Researcher: The target is 6-carboxy-5,6,7,8-tetrahydropterin synthase, a bacterial enzyme, and the binder is a 125-residue nanobody.

Target sequence: MFQAKVVDSFSAAHRLRGYQGDCERLHGHNYRVEVTVKSHTLDGTGIVMDFRDLKTLLKKTLDELDHRYLNDLPWFQEQNPSAEHIARAIFEHLSPSIPSPVTLKEVVVWENEACCVSYSHQEETA

Starting nanobody: QVQLVESGGGSVQAGGSLRLSCAASGRTSGILLMAWFRQAPGKERENVAVIMIKRGDTYYAESVKGRFTISRDNAKNTVYLQMNSLKPEDTAVYYCAALVKSGDDHYGGDFEQYWGQGTQVTVSS

A model of the two together, with the target as the first chain:
């Protein structure tokens, strides 16, 4: 099993109503995003996938979030834009773009240098 | 550090209009967004409107949609809240807020929240 990872970032704001019983507050973060793909096989050039291609796919996905107020995006109409939901949403929006036989393994979202959340699917046997 | 100064508050009859201003000064290059909040007597402070400085996107509380408009002066670090069709329940102290990048250029940097002193808006029936 081979794995490849790329990293990118975006800045965004969100609101978490009712958190700790406090008044509404706005939160903003420079999110760091790590994306890991995997494959049992290498392509004809001996790699999992071109890093430039993977970075381009990730950047396209993150551009929908960057410098946005997340609560009003279609991605978060049914759920608060917590780090957990952001990680899952990035995974679900990015995964269809990953070319076979490569699959998306994991998305990690860092809110700061100390705290992150990860999301991955458990693979199912056909 | 960022300082925010509100102006334009006052008294108006129901159905009237007011325009609030918020001037930002200091380290303004790191501002992600500016926003208006309000606090009515006996109630918690609530977000009224947000403008994302880079993209210009705007967002509103449901209670003010269609009546209030947030905008910015591109030549200045000033945002406005145009309040039309004012109702007695809009009576509150209105606060300007900003989220500003707090420092270094590494991943996971935080944003600090800055507040103005507030300006009173009173809507009489």
């Amino acid at each position: 099993m081979f794995q490849a990872k790329v990293v990118d970032s975006f800045s965004a704001a969100h609101r978490l109503r009712g958190y700790q019983g406090d008044c509404e507050r706005l939160h903003g973060h420079n999110y760091r995003v790590e994306v890991t793909v995997k494959s049992h096989t290498l392509d004809g050039t001996g790699i999992v996938m071109d890093f430039r291609d993977l970075k381009t796919l990730l950047k396209k996905t993150l551009d929908e979030l960057d410098h946005r107020y997340l609560n009003d995006l279609p991605w978060f109409q049914e759920q608060n834009p917590s780090a957990e939901h952001i990680a899952r949403a990035i995974f679900e929006h990015l995964s269809p773009s990953i070319p076979s036989p490569v699959t998306l393994k994991e998305v990690v979202v860092w809110e700061n240098e100390a705290c992150c959340v990860s999301y991955s699917h458990q693979e199912e046997t056909a | 550090q960022v300082q925010l100064v509100e102006s334009g508050g006052g008294s108006v009859q129901a159905g009237g209009s007011l325009r609030l201003s918020c001037a930002a000064s200091g380290r303004t290059s790191g501002i992600l967004l500016m926003a208006w909040f309000r606090q009515a007597p006996g109630k918690e402070r609530e977000n009224v409107a947000v403008i994302m400085i880079k993209r210009g996107d705007t967002y509103y509380a449901e209670s003010v949609k269609g009546r209030f408009t947030i905008s910015r002066d591109n030549a200045k670090n000033t945002v406005y809240l145009q309040m039309n069709s004012l109702k007695p329940e809009d009576t509150a102290v209105y606060y300007c807020a900003a989220l500003v990048k707090s420092g270094d250029d590494h991943y996971g940097g935080d944003f600090e929240q800055y507040w103005g002193q507030g300006t009173q808006v009173t809507v009489s029936s």

Where is the site?

Modeller: It spans target strands around S11, H27 to R32 and W110 to N112, plus loops carrying L26, D66 to Y69 and E113. Numbering is sequential along each chain, not an antibody scheme. All structures and outcomes here are computational predictions, not assay results. Each variant is built on and compared with the reference, the best design so far.

Researcher: Is Y107T with G108P, in CDR3, predicted to be better, worse or a tie?

Modeller: Better, so it becomes the reference. Y107 lay against target S9 and R32; threonine meets target E113 and hydrogen-bonds through its backbone to N30. Position 108 trades a backbone bond with N30 for proline packing against target Y31, R32, W110, N112 and E113. Proline may also stiffen the loop, but this variant cannot separate the mutations.

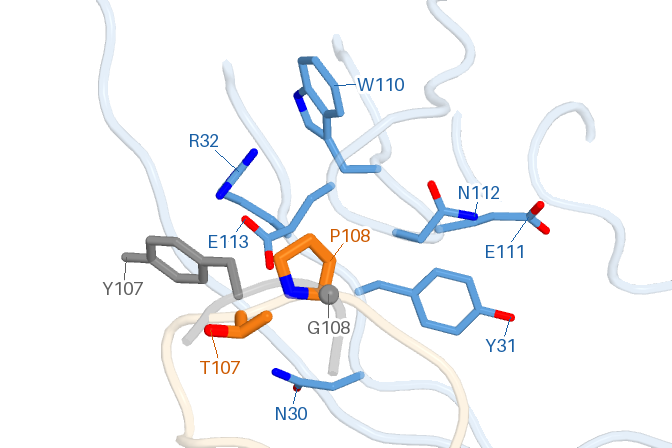
Y107T and G108P near target N30, R32, W110 and E113, with old side chains gray, new ones orange and target residues blue. In every panel, a dashed line is a polar contact in that particular model; the description keeps to bonds found in a majority of the models.

Researcher: Are R55G in CDR2 and T107R tolerated without loss of predicted affinity?

Modeller: No, predicted affinity drops. R107 adds a salt bridge to target E113, but glycine gives up R55's hydrogen bonds to the target backbone at D63 and D66 and its packing on H67 and R68. That loss may outweigh the bridge.

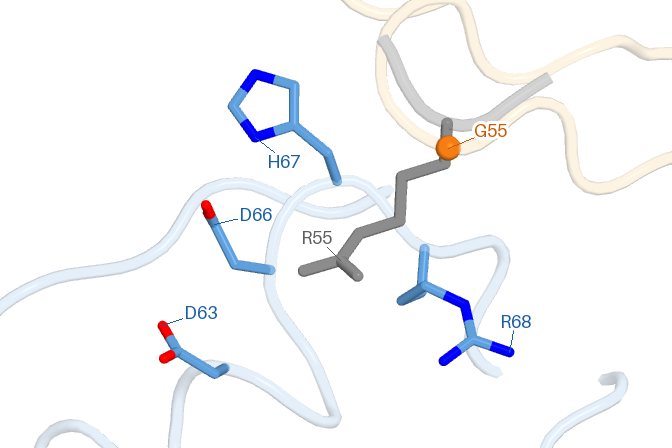
R55G beside target D63, D66, H67 and R68.

Researcher: Do D104G and G109D, in CDR3, weaken or strengthen modelled binding?

Modeller: They weaken it. Position 104 only grazes target N30 either way, and 109 keeps its backbone bonds with target N30 and E111. Binder K101 loses a hydrogen bond to target S11, but the contacts offer no clear explanation.

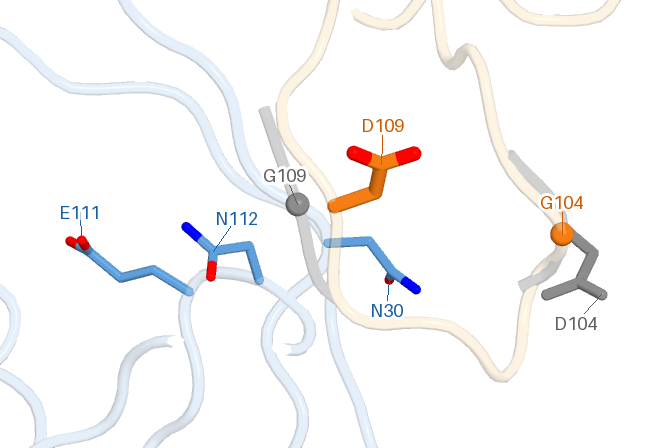
D104G and G109D near target N30, E111 and N112.

Researcher: Would F111N, in CDR3, be worth keeping?

Modeller: No, predicted binding declines. The phenylalanine covers target S11, G28, H29 and N30. Asparagine keeps the backbone bond with G28 but no longer reaches S11 or N30, and binder L32, L33 and M52 each lose some packing. The ring may help seat its neighbours.

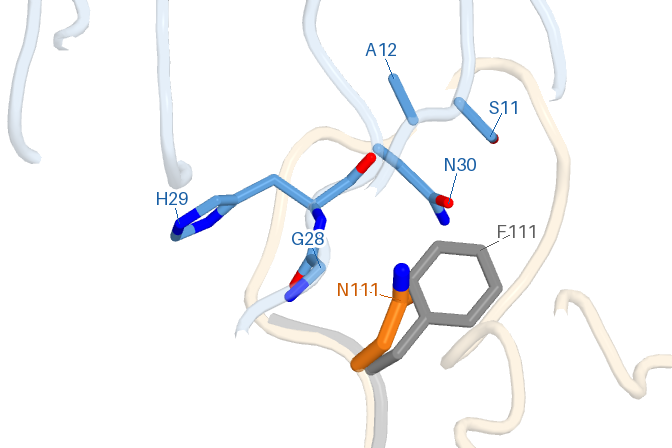
F111N against target S11 and G28 to N30.

Researcher: How would you tag F111I with Q113D, also in CDR3?

Modeller: Worse, in the prediction. Isoleucine is hydrophobic, yet it too misses target S11 and N30. Aspartate, shorter than glutamine, loses the hydrogen bond to target L26's backbone. Either could be responsible.

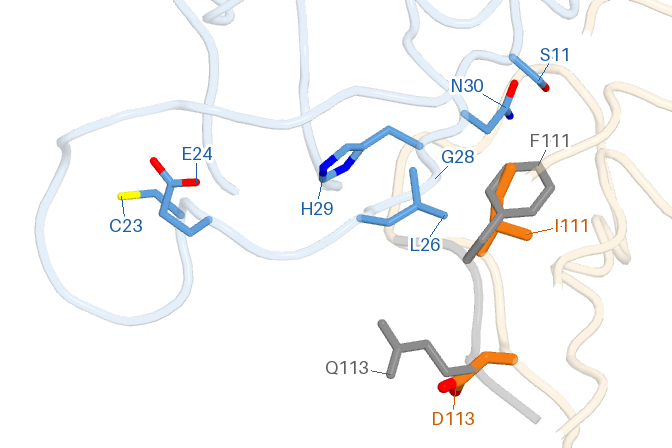
F111I and Q113D near target S11, L26 and G28 to N30.

Researcher: Is Y59V, in CDR2, tolerated?

Modeller: Yes, and predicted affinity even improves, making this the reference. Tyrosine touched target Y69 and D72; valine keeps only Y69, while binder M52 gains contact with target H67. Perhaps a compact hydrophobic group lets CDR2 settle more comfortably.

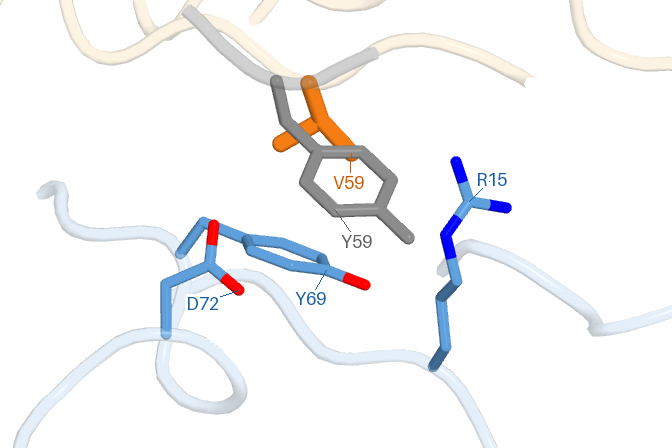
Y59V near target R15, Y69 and D72.

Researcher: Does K54I, in CDR2, weaken or strengthen binding?

Modeller: Neither; predicted binding is steady and the reference stays. Both side chains rest on target H67, which suggests the lysine's charge contributes little.

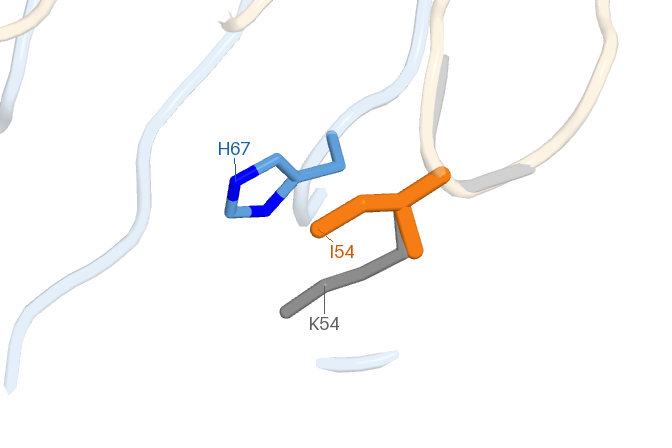
K54I beside target H67.

Researcher: If K54Y and F111K were adopted, would they be worth keeping?

Modeller: No, modelled binding falls sharply. Y54 still lies on target H67. K111 hydrogen-bonds to target S11 and N30 in place of the ring's packing, and binder M52 and L99 lose contact with target H67 and H27, respectively. Partly burying a charge may cost more than those bonds repay, though neither mutation is isolated.

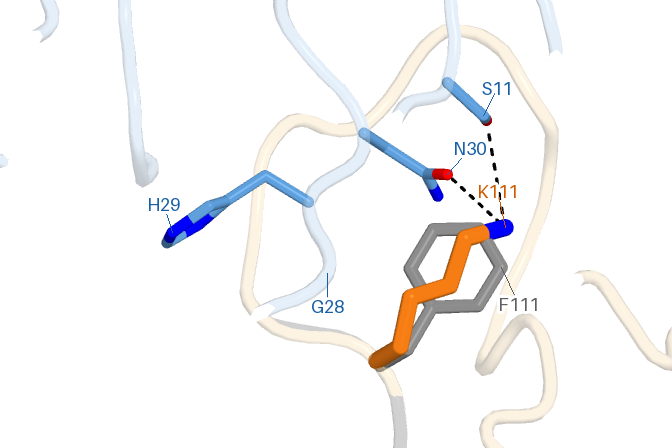
F111K against target S11 and G28 to N30.

Researcher: Better, worse or tie for D57L, in CDR2, with P108V?

Modeller: Predicted to be far worse. Leucine still touches target R68 but cannot form aspartate's salt bridge. Valine keeps much of proline's packing, exchanging target E113 for E111, yet lacks its backbone-constraining ring. Both the lost charge pair and a looser loop are plausible causes.

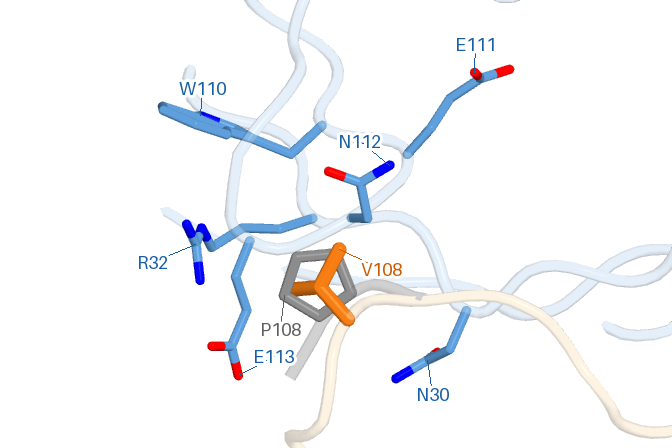
P108V near target R32 and W110 to E113.

Researcher: Is K54E tolerated?

Modeller: Yes, with predicted affinity about unchanged, so the reference stands. Glutamate leans on target H67 as lysine did. Even reversing the charge matters little here.

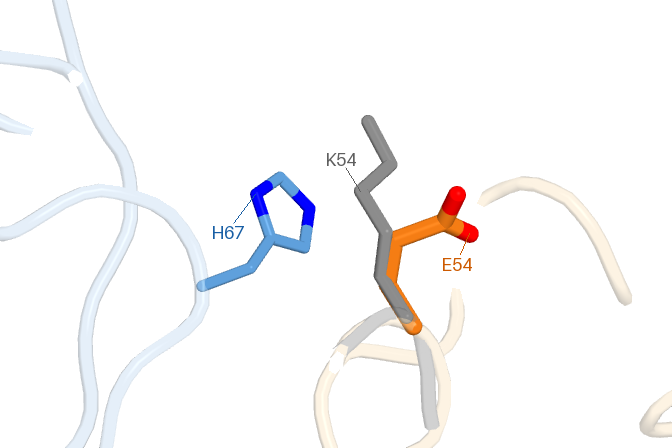
K54E beside target H67.

Researcher: Which way do R55D and V59R move binding?

Modeller: They greatly weaken predicted binding. D55 replaces an arginine near like-charged target R68 and forms a salt bridge with it. But the hydrogen bonds to target D63 and D66 vanish, as does binder D57's own bridge to R68. R59 still touches target Y69. The new charge pair seems a poor exchange, though V59R may share the blame.

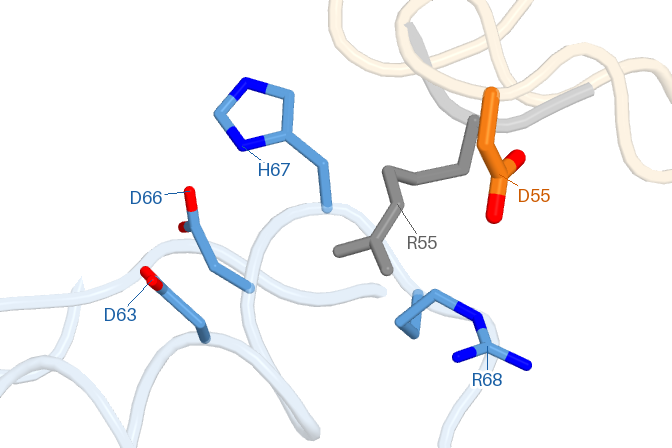
R55D beside target D63, D66, H67 and R68.

Researcher: Would T107Y, restoring the starting residue, be worth adopting?

Modeller: No, computed binding declines. Both residues touch target E113 and bond through the backbone to N30, so the contacts don't explain it. It does show that threonine is favoured over tyrosine with binder P108 in place.

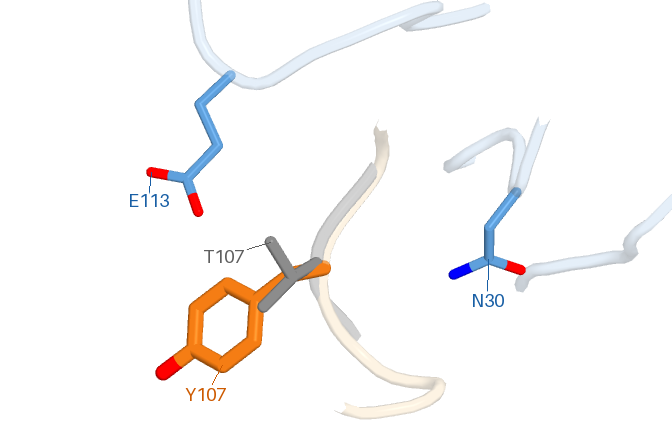
T107Y near target N30 and E113.

Researcher: What tag do L99F and D110E, in CDR3, get?

Modeller: Better, as predicted, and they join the reference. Leucine touched target H27; the larger phenylalanine covers L26 too. Binder D110 hydrogen-bonded to target H29, whereas the longer glutamate bonds to H27 and packs against H29. Extra reach may help at either position.

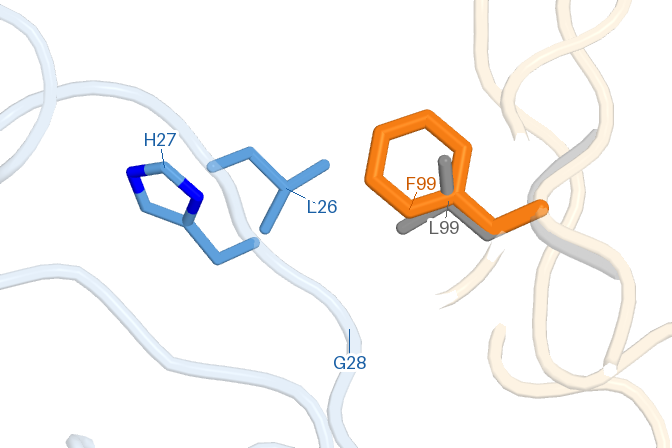
L99F against target L26, H27 and G28.

Researcher: Are V50L in CDR2 and E110R tolerated?

Modeller: Yes, predicted affinity holds about level, and the reference is unchanged. Leucine adds target Y69 to valine's contact with L26, while arginine stays against target H29 but loses the bond to H27. The effects may cancel, or both may be small.

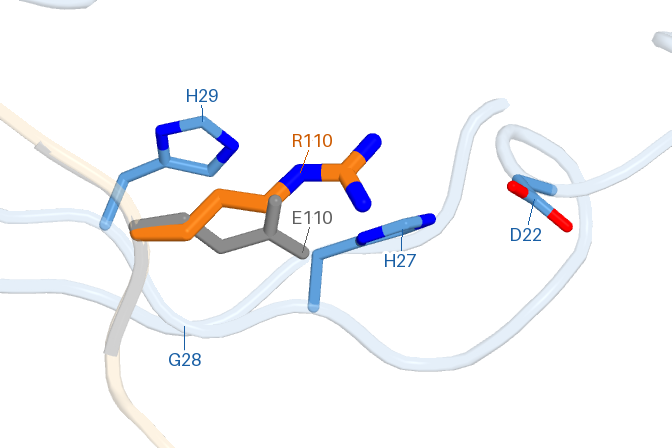
E110R near target D22 and H27 to H29.

Researcher: Does T107H weaken or strengthen binding?

Modeller: Neither, in the prediction, so threonine stays. Histidine keeps the same contacts and adds a hydrogen bond to target E113, perhaps gaining little because water competes for such bonds.

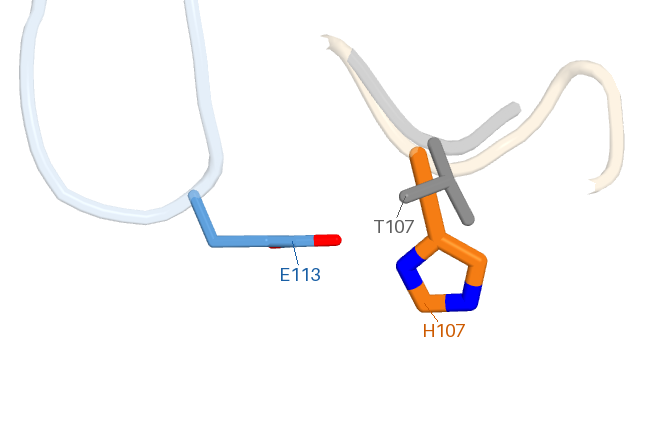
T107H beside target E113.

Researcher: Would F111T be worth keeping?

Modeller: Not especially; predicted binding barely changes, and it is not carried forward. Threonine loses packing on target S11, H29 and N30 but adds a hydrogen bond to G28's backbone. That bond may compensate, or binder F99 and E110, absent from the earlier variants at 111, may make the ring less necessary.

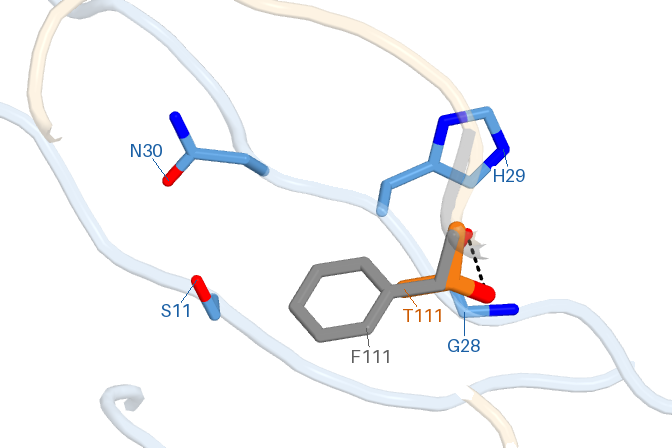
F111T against target S11 and G28 to N30.

Researcher: Which design is best overall?

Modeller: The one carrying Y59V, L99F, Y107T, G108P and D110E. It is predicted to bind far better than the start, with a confidently modelled interface.

Final nanobody: QVQLVESGGGSVQAGGSLRLSCAASGRTSGILLMAWFRQAPGKERENVAVIMIKRGDTVYAESVKGRFTISRDNAKNTVYLQMNSLKPEDTAVYYCAAFVKSGDDHTPGEFEQYWGQGTQVTVSS

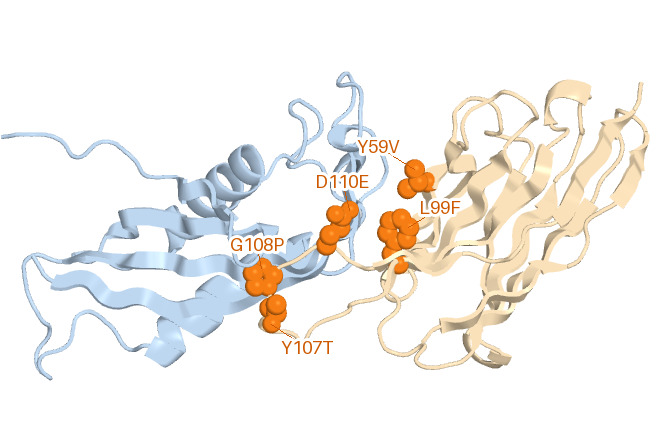
The final complex, with the target pale blue, the binder pale orange and side chains that differ from the start as orange spheres.

Researcher: What does this target want from a binder?

Modeller: The predictions favour a CDR3 whose backbone bonds to target G28, N30 and E111, with proline at binder 108 against target W110 and threonine or histidine at 107 rather than tyrosine. Binder F99 and E110 suit the target's L26 to H29 patch as a pair, though the glutamate may be replaceable. At binder 111, phenylalanine or threonine serves; asparagine is disfavoured, and isoleucine and lysine are suspect from paired mutations.

In CDR2, they favour compact valine at 59 against target Y69, R55 reaching the target backbone at D63 and D66, and D57 pairing with target R68. Binder 54 accepts hydrophobic, positive or negative side chains. Avoid giving up R55 or D57, and don't assume that a new salt bridge or hydrogen bond improves predicted binding.